A binder for this site on the Ran guanine nucleotide release factor from Pentapetalae faces a mixed chemical problem. Valines, isoleucines and leucines offer nonpolar surface to bury, but they lie among acidic and basic side chains, which give up their water at a cost unless they find a polar partner.

The target sequence is: MPEDISAERPLFGGAISSTFPLRFQDVSNIRQVPDHQEVFVDPARDESLIFELLDFKADVADNGSATWFLQDLAAEQNAEGATVIEQSGVFQADGLQFGDMPTIISTAVGQMAISKGRQGRGAQNLVKVYLANLRLKGVATDVLITAYEPIVINPLSESAIAVGAGVAVPAAQSGCMPMNEVFQLAATSFKVNDWSLFGAAS

The starting design, a 72-residue minibinder, is: MTLKEKLVMLGALFALRDPRFALYRDPETGKLKYKEDGSEPSEEEIKSYEKWEEEYYEQYEKVKEEYLKELQ

A model of the two together, with the target as the first chain:
């Protein structure tokens, strides 16, 4: 695809990396985000890709963990009644291990009706949400990779001001890698370069 | 980066799990707590997050005002 080049991107000071298109720009260039997050946005399309490092949540089962985290995200966004889970999957990552502890990767894809900021239900956008949970048990960490893809932008939402209201134009129609492929690439290319990020002995 | 692009970049912090994702405001009590275990942050942590939030809204609204003026 012309102009939509992917590259290995450094995350968390380079201790982690993932591959995704260069059109996603680092929000920290203009606004500090929490230290456990890396936030990337395609400013032309209001599409975002977020990496999060959380303490391992032991009461969440490996099977279906991404669905659990997606539903938990829906609760945070006040979207429990407006969330539909479309797909889920589980697989084991090769080469992403600390010691003998295998890494479980689960995924969930759904739609949410969510509003930005302090806007209410009258300004909700319909958004496709892709979530991968990488369970790094050897370092007691749950990694979340979350991608947001607008489907319908409410004319009253903050999004409408910058990118326009209505049915969002798919990335592929603009010659860009579609978000489902961006998500899959980012999740499968996720790599730990320096395990000491987690406080682990090397 | 144009004003339009800055507005989308900043606005993504609304669209991502609340920028205070590690902290959650309990709708019944209005108090901040850590989402992972429901524990309460210290007064210093609360002030830090509230300052970050105030600065975020100020920055966002400033860029939005500038962008809307550009469209006139």
């Amino acid at each position: 695809m012309p102009e939509d080049i992917s590259a290995e991107r450094p995350l968390f000071g380079g201790a982690i990396s993932s591959t995704f298109p260069l059109r996603f720009q680092d929000v920290s260039n203009i606004r500090q985000v929490p230290d456990h997050q890396e936030v990337f946005v395609d400013p032309a399309r209001d599409e975002s890709l977020i990496f999060e490092l959380l303490d391992f949540k032991a009461d969440v089962a490996d099977n279906g963990s991404a669905t659990w985290f997606l539903q938990d995200l829906a609760a945070e966004q006040n979207a429990e009644g407006a969330t539909v889970i479309e797909q889920s999957g589980v697989f084991q990552a090769d080469g992403l291990q600390f010691g003998d502890m295998p890494t479980i990767i689960s995924t969930a894809v759904g739609q949410m009706a969510i509003s930005k900021g302090r806007q209410g239900r009258g300004a909700q956008n319909l958004v496709k949400v892709y979530l991968a949970n990488l369970r790094l048990k050897g370092v007691a960490t749950d990694v979340l990779i979350t991608a947001y893809e607008p489907i319908v932008i409410n004319p009253l939402s903050e999004s409408a001001i910058a990118v326009g209201a209505g049915v969002a134009v798919p990335a592929a129609q603009s010659g860009c890698m579609p978000m489902n492929e961006v998500f899959q690439l980012a999740a499968t290319s996720f790599k730990v370069n320096d395990w000491s990020l987690f406080g682990a002995a090397s | 980066m144009t004003l339009k692009e800055k507005l989308v970049m900043l606005g993504a912090l609304f669209a991502l799990r609340d920028p205070r994702f590690a902290l959650y405001r309990d709708p019944e009590t209005g108090k901040l707590k850590y989402k992972e275990d429901g524990s309460e942050p210290s007064e210093e942590e609360i002030k830090s997050y509230e300052k970050w939030e105030e600065e975020y809204y100020e920055q966002y609204e400033k860029v939005k005002e500038e962008y809307l003026k550009e469209l006139q």

All structures and outcomes described here are computed predictions, and none is an experimental measurement.

The binder has two main helices joined by a long connecting region. At the start, helix 1 lies across target V27, I30, V39, V41 and P43, while helix 2 reaches target R31, R118, E158 and I161. Each trial mutates the running best, initially the starting design, and is compared with it. Mutated positions always belong to the binder.

Trial 1 is Y to Q at position 24. Binding with this mutation is predicted to hold. Binder Y24 sits in a loop and only grazes target E76, and the glutamine does the same. The aromatic ring apparently contributes little to the interface, and the starting design remains the running best.

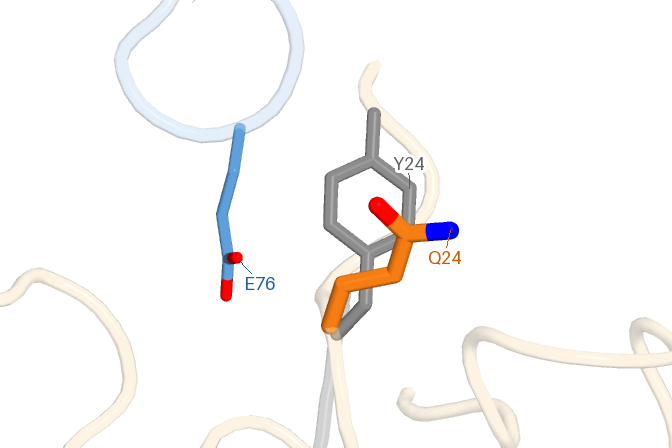
Y to Q at position 24 is shown near target E76, with the old side chain gray, the new one orange and target residues blue. Only one of the repeated predictions is pictured each time, with dashes for its possible hydrogen bonds; the discussion ignores those that don't recur across predictions.

Trial 2 is G to K at position 11. Probably, by the prediction, this leaves the binder holding the target less tightly. Binder G11, in helix 1, makes only glancing contact with target K116. The lysine forms a salt bridge with target D46 and a hydrogen bond to S159, and lies against E158, but it also presses its positive charge close to K116. Binder A12 loses its contact with target V41. Repulsion and crowding plausibly outweigh the new bonds, and the mutation is dropped.

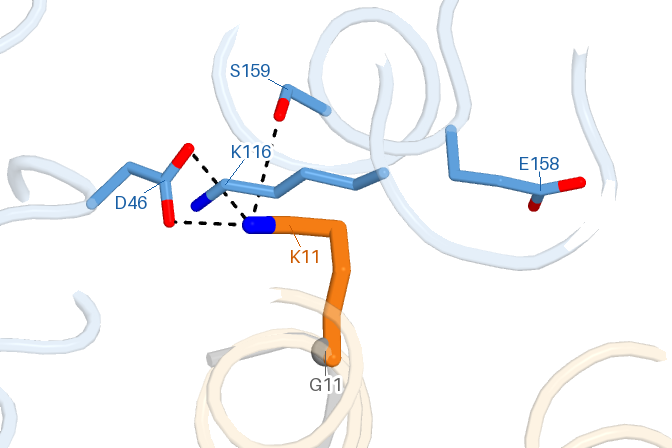
G to K at position 11 is shown with target D46, K116, E158 and S159.

Trial 3 combines M to Y at position 9 with R to D at position 17. What this variant does to predicted binding, relative to the running best, is reduce it greatly. Binder M9, in helix 1, nestles among target Q25, V27, I30, V41 and P43, and binder R17, in a loop, rests on target L73. The variant cannot be placed reliably on the target, so its contacts are unknown. A rigid ring may not fit where methionine bends, or aspartate may be repelled by the acidic residues around target L73. The trial cannot separate these possibilities, and neither mutation is kept.

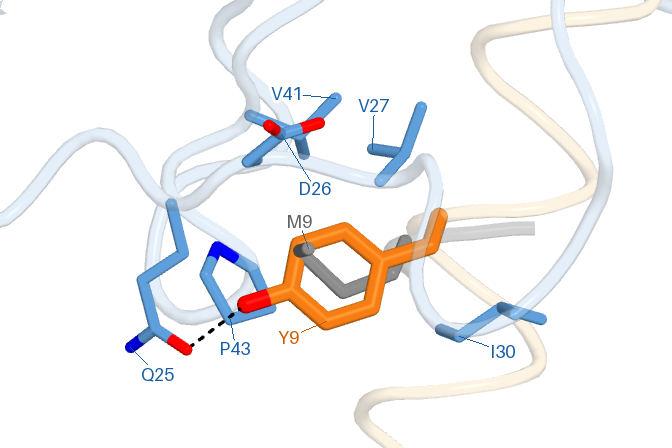
M to Y at position 9 is shown with target Q25, D26, V27, I30, V41 and P43.

Trial 4 pairs K to E at position 6 with L to Y at position 10, both in helix 1. If these are introduced, the predicted verdict for binding is impairment. Position 6 only brushes target I30 with either charge. Binder L10 lies against target I30 and R31, and tyrosine keeps both contacts while adding a hydrogen bond to the I30 backbone. However, binder Q59 loses its own bond to that backbone, so the larger residue may merely displace an existing partner. The blame cannot be divided, and both mutations are discarded.

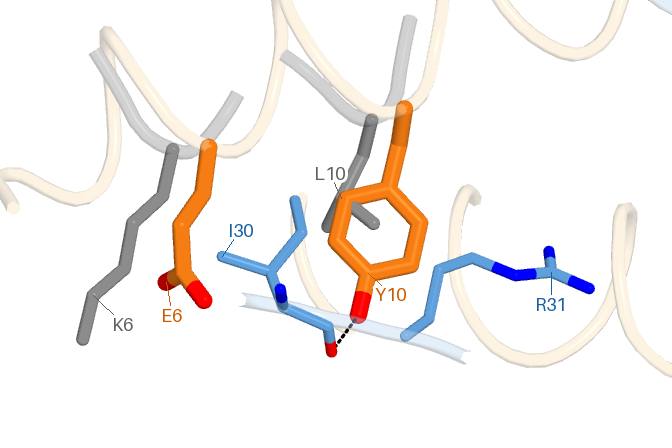
L to Y at position 10 and K to E at position 6 are shown with target I30 and R31.

Trial 5 makes M to L at position 9 and L to F at position 23. Relative to the running best, the pair does not appreciably alter the modelled association. Leucine keeps methionine's contacts with target V27, I30, V41 and P43, missing Q25, which suggests that another aliphatic side chain can serve this patch. In the loop, binder L23 skims target E76, and phenylalanine finds no stable partner. Elsewhere, binder Y57 gains a hydrogen bond to the target R118 backbone, while binder A12 leaves target V41. The running best is unchanged.

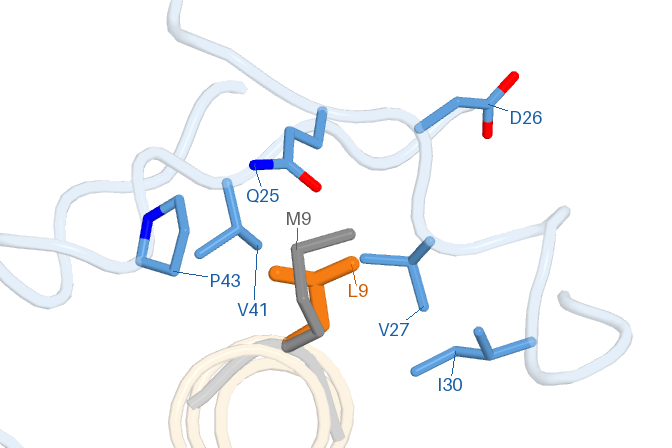
M to L at position 9 is shown with target Q25, D26, V27, I30, V41 and P43.

Trial 6 is K to R at position 35. The predicted consequence is preserved binding. This loop lysine forms a salt bridge with target D72, whereas arginine leans on target E76 instead. Salt bridges often yield little net energy because water solvates the separate charges so well, which may explain the even trade. The lysine stays.

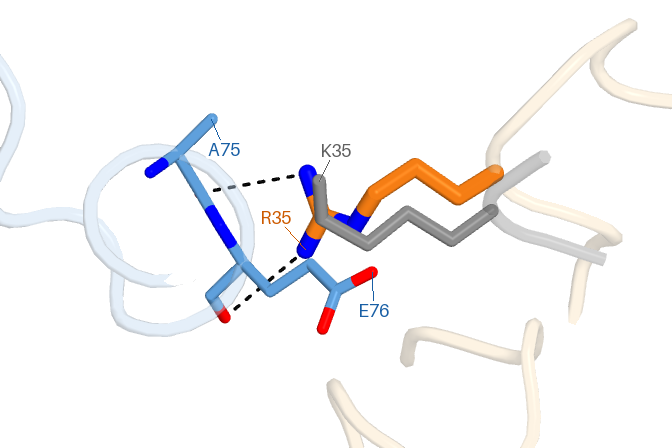
K to R at position 35 is shown with target A75 and E76, the old binder overlaid on the new pose.

Trial 7 combines A to Q at position 15 with F to D at position 21. Binding with these mutations is predicted to improve. Binder A15, in helix 1, hardly reaches target Q77 and Y148, but glutamine is long enough to lie against Y148 and hydrogen bond to target S48. In the loop, binder F21 has only faint contact with target H36, Q37 and E52, and the aspartate ends up near the like charge of target E76.

Some interactions go: binder A12 with target V41, binder L16 with target V39, and the salt bridge from binder K35 to target D72. The glutamine offers the more visible explanation, but neither mutation is tested alone. Both are carried forward in the new running best.

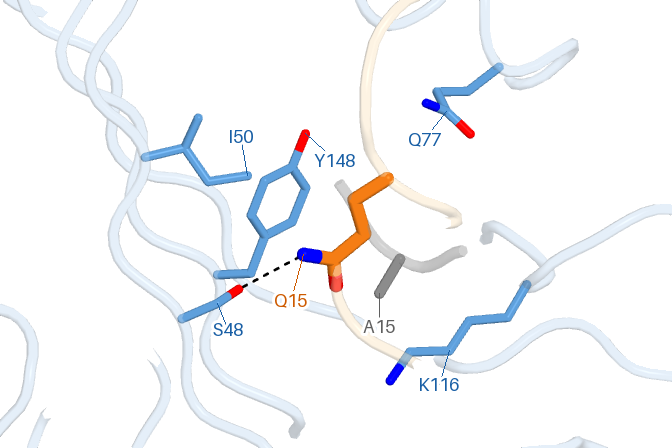
A to Q at position 15 is shown with target S48, I50, Q77, K116 and Y148.

Trial 8 pairs L to R at position 13 with Y to F at position 60. The prediction is that these probably leave the binder attached far less tightly. Binder L13, in helix 1, fits among target V27, R31, V33 and V39. Arginine instead lies against target I114, K116 and Y148, the whole pose shifts, and binder Q15 loses its bond to target S48. In helix 2, phenylalanine still touches target E158 but lacks the hydroxyl that bonded to it. A charge is likely unwelcome among the valines, although the missing hydroxyl may also count. Neither mutation is kept.

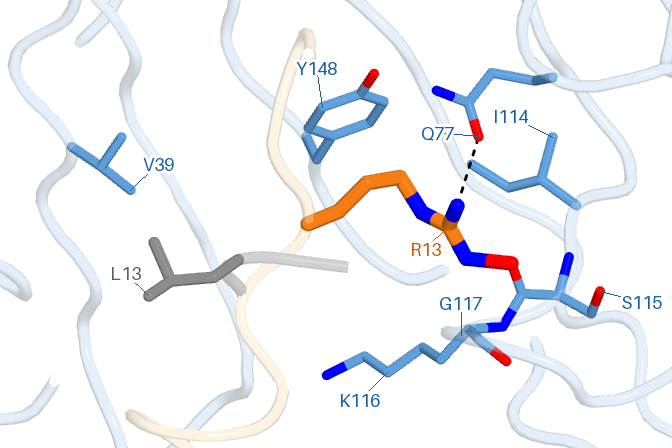
L to R at position 13 is shown with target V39, Q77, I114, S115, K116, G117 and Y148.

Trial 9 makes L to M at position 10 and L to E at position 16. What the variant does to computed binding is reduce it sharply. Methionine stays on target I30 but exchanges leucine's packing against target R31 for a hydrogen bond from its own backbone. Binder L16, just past helix 1, covers target Q37 and I50, and glutamate abandons them for a salt bridge with R31. Binder L13 also loses target V27, R31 and V33. The new ion pair seems poor compensation for so much lost packing, and both mutations are dropped.

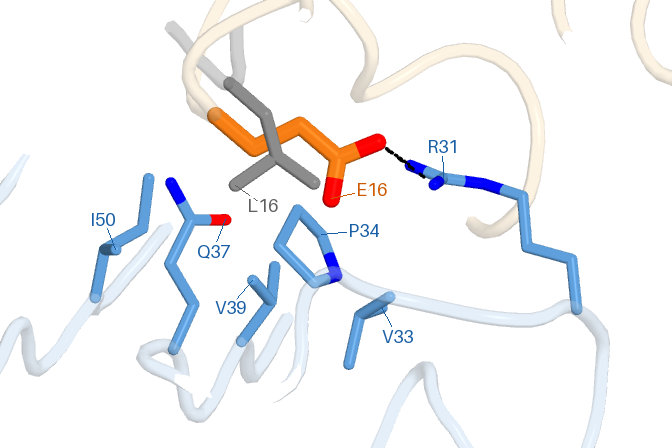
L to E at position 16 is shown with target R31, V33, P34, Q37, V39 and I50.

Trial 10 is L to V at position 10. If this is introduced, the expected verdict for binding is impairment. Valine still touches target I30 but no longer reaches R31, and renewed contact between binder L16 and target V39 does not make up the difference. Valine is shorter than leucine, and its branching near the backbone suits helices less well, so both reach and helix stability may suffer. The leucine stays.

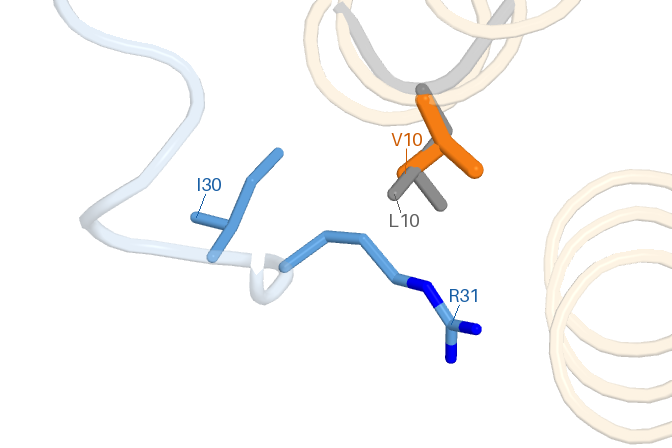
L to V at position 10 is shown with target I30 and R31.

Trial 11 is R to F at position 25. Relative to the running best, this leaves the predicted association about the same. Neither side chain makes lasting contact with the target from this loop position, which presumably explains why such different chemistry matters so little. The arginine is retained.

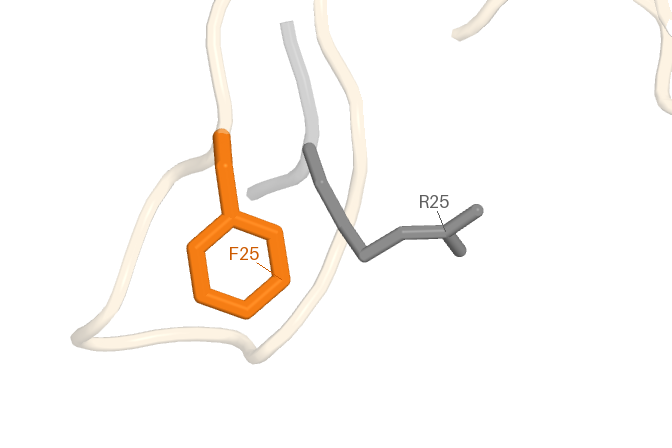
R to F at position 25 is shown, with no target residue near enough to draw.

Trial 12 is Y to L at position 56. The computed consequence is strengthened binding. Both residues rest against target R31 from helix 2, so the local contact does not explain the gain. The differences appear elsewhere: binder L16 adds target P34 and V39, and binder R17 hydrogen bonds to the backbone of target F69. Perhaps the smaller side chain lets the binder settle with its loop closer to the target. This mutation joins Q15 and D21 in the running best.

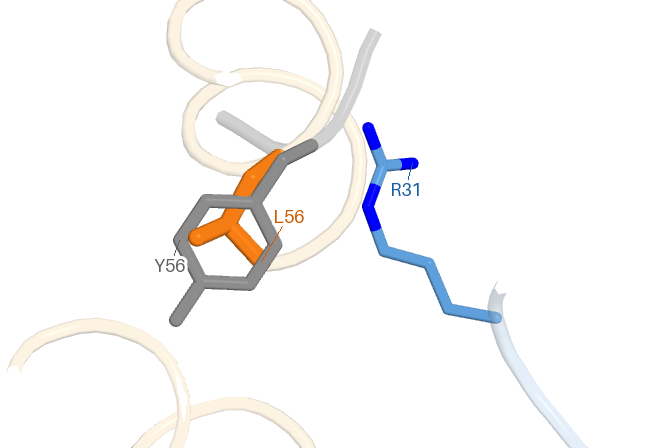
Y to L at position 56 is shown with target R31.

Trial 13 is L to P at position 23. Binding with this mutation is predicted to worsen. Binder L23 was peripheral in trial 5, but in the present running best it makes a backbone-to-backbone hydrogen bond with target L53 and lies against L53, L54, D55 and T141. Proline keeps none of this, and binder R20 loses its salt bridge with target E76. Proline has no amide hydrogen to donate and restricts the backbone, either of which could unseat the loop. The mutation is dropped.

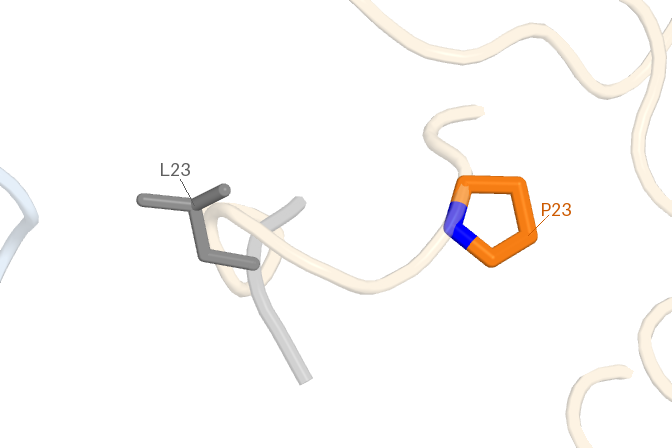
L to P at position 23 is shown with the old binder overlaid on the new pose and no target residue near enough to draw.

Trial 14 is D to E at position 21. Probably, as modelled, this leaves the binder gripping the target less tightly. In the running best, binder D21 now touches target L54, pairs its backbone with that of target D55, and forms a salt bridge with target K57. Glutamate carries the same charge yet holds no steady contact, and binder R20 loses its salt bridge with target D72. One extra methylene appears to upset the loop's geometry, so the aspartate stays.

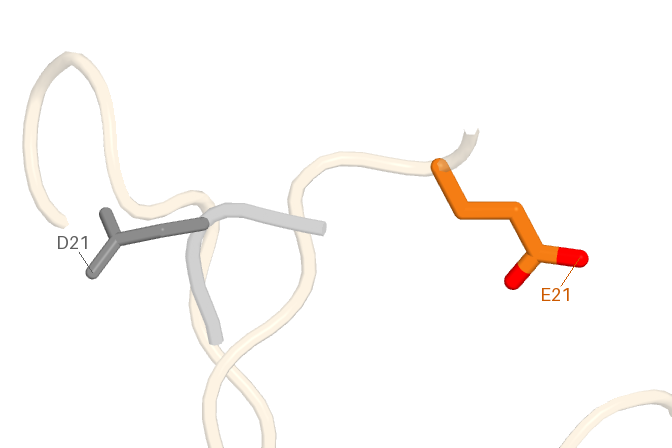
D to E at position 21 is shown with the old binder overlaid on the new pose and no target residue near enough to draw.

Trial 15 combines D to L at position 21 with Y to H at position 57. What this variant does to predicted binding is reduce it. Leucine loses the aspartate's contacts with target L54, D55 and K57, and binder R17 loses a salt bridge with target E52, although binder K35 gains bridges to target D72 and E76. In helix 2, histidine keeps tyrosine's packing against target G117 and R118, but its hydrogen bond goes to the R118 side chain instead of the backbone. The resemblance to trial 14 points toward position 21 without clearing the histidine. Neither mutation is kept.

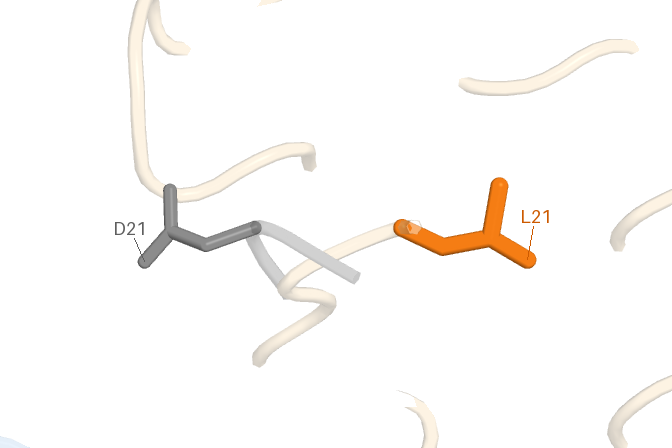
D to L at position 21 is shown with the old binder overlaid on the new pose and no target residue near enough to draw.

The overall best is the design from trial 12, carrying A to Q at position 15, F to D at position 21 and Y to L at position 56. It is predicted to bind far better than the start, and its interface is modelled with confidence.

Its sequence is: MTLKEKLVMLGALFQLRDPRDALYRDPETGKLKYKEDGSEPSEEEIKSYEKWEEELYEQYEKVKEEYLKELQ

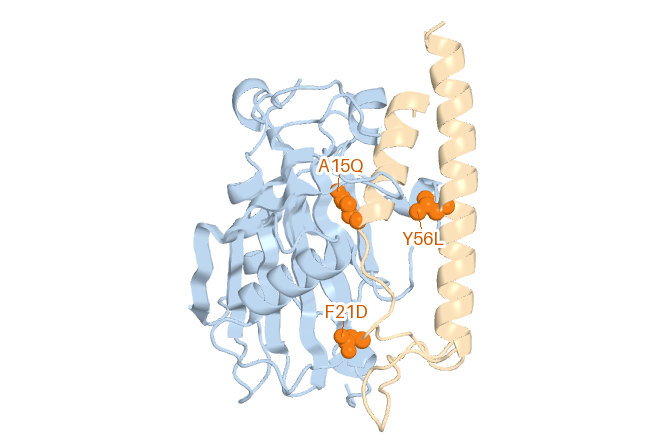
The whole final complex is shown with the target pale blue, the binder pale orange and the side chains that differ from the start as orange spheres.

The predictions favor, first, an aliphatic core. Binder M9, L10, L13 and L16 cover the target surface formed by V27, I30, R31, V33, V39, V41 and I50. Leucine appears acceptable at position 9 and fares best among the residues tried at position 10. Beside this core, the favored design has glutamine at position 15, reaching target S48 and Y148. On helix 2, leucine is preferred to tyrosine at position 56, while binder Y57 and Y60 supply hydrogen bonds to target R118 and E158.

They also favor a loop that lies along the target strand from L53 to D55, with a short acidic side chain at position 21 near target K57 and leucine at position 23, its backbone free to pair. Binder R17 and R20 meet the acidic target residues E52, D72 and E76.

The predictions argue against lysine at position 11, valine at 10, glutamate at 21 and proline at 23. Less directly, because the mutations come in pairs, they warn against tyrosine at 9 or 10, charges at 13 or 16, and an acid at 17. On this target, they favor keeping nonpolar packing and backbone pairing intact over adding a salt bridge at their expense.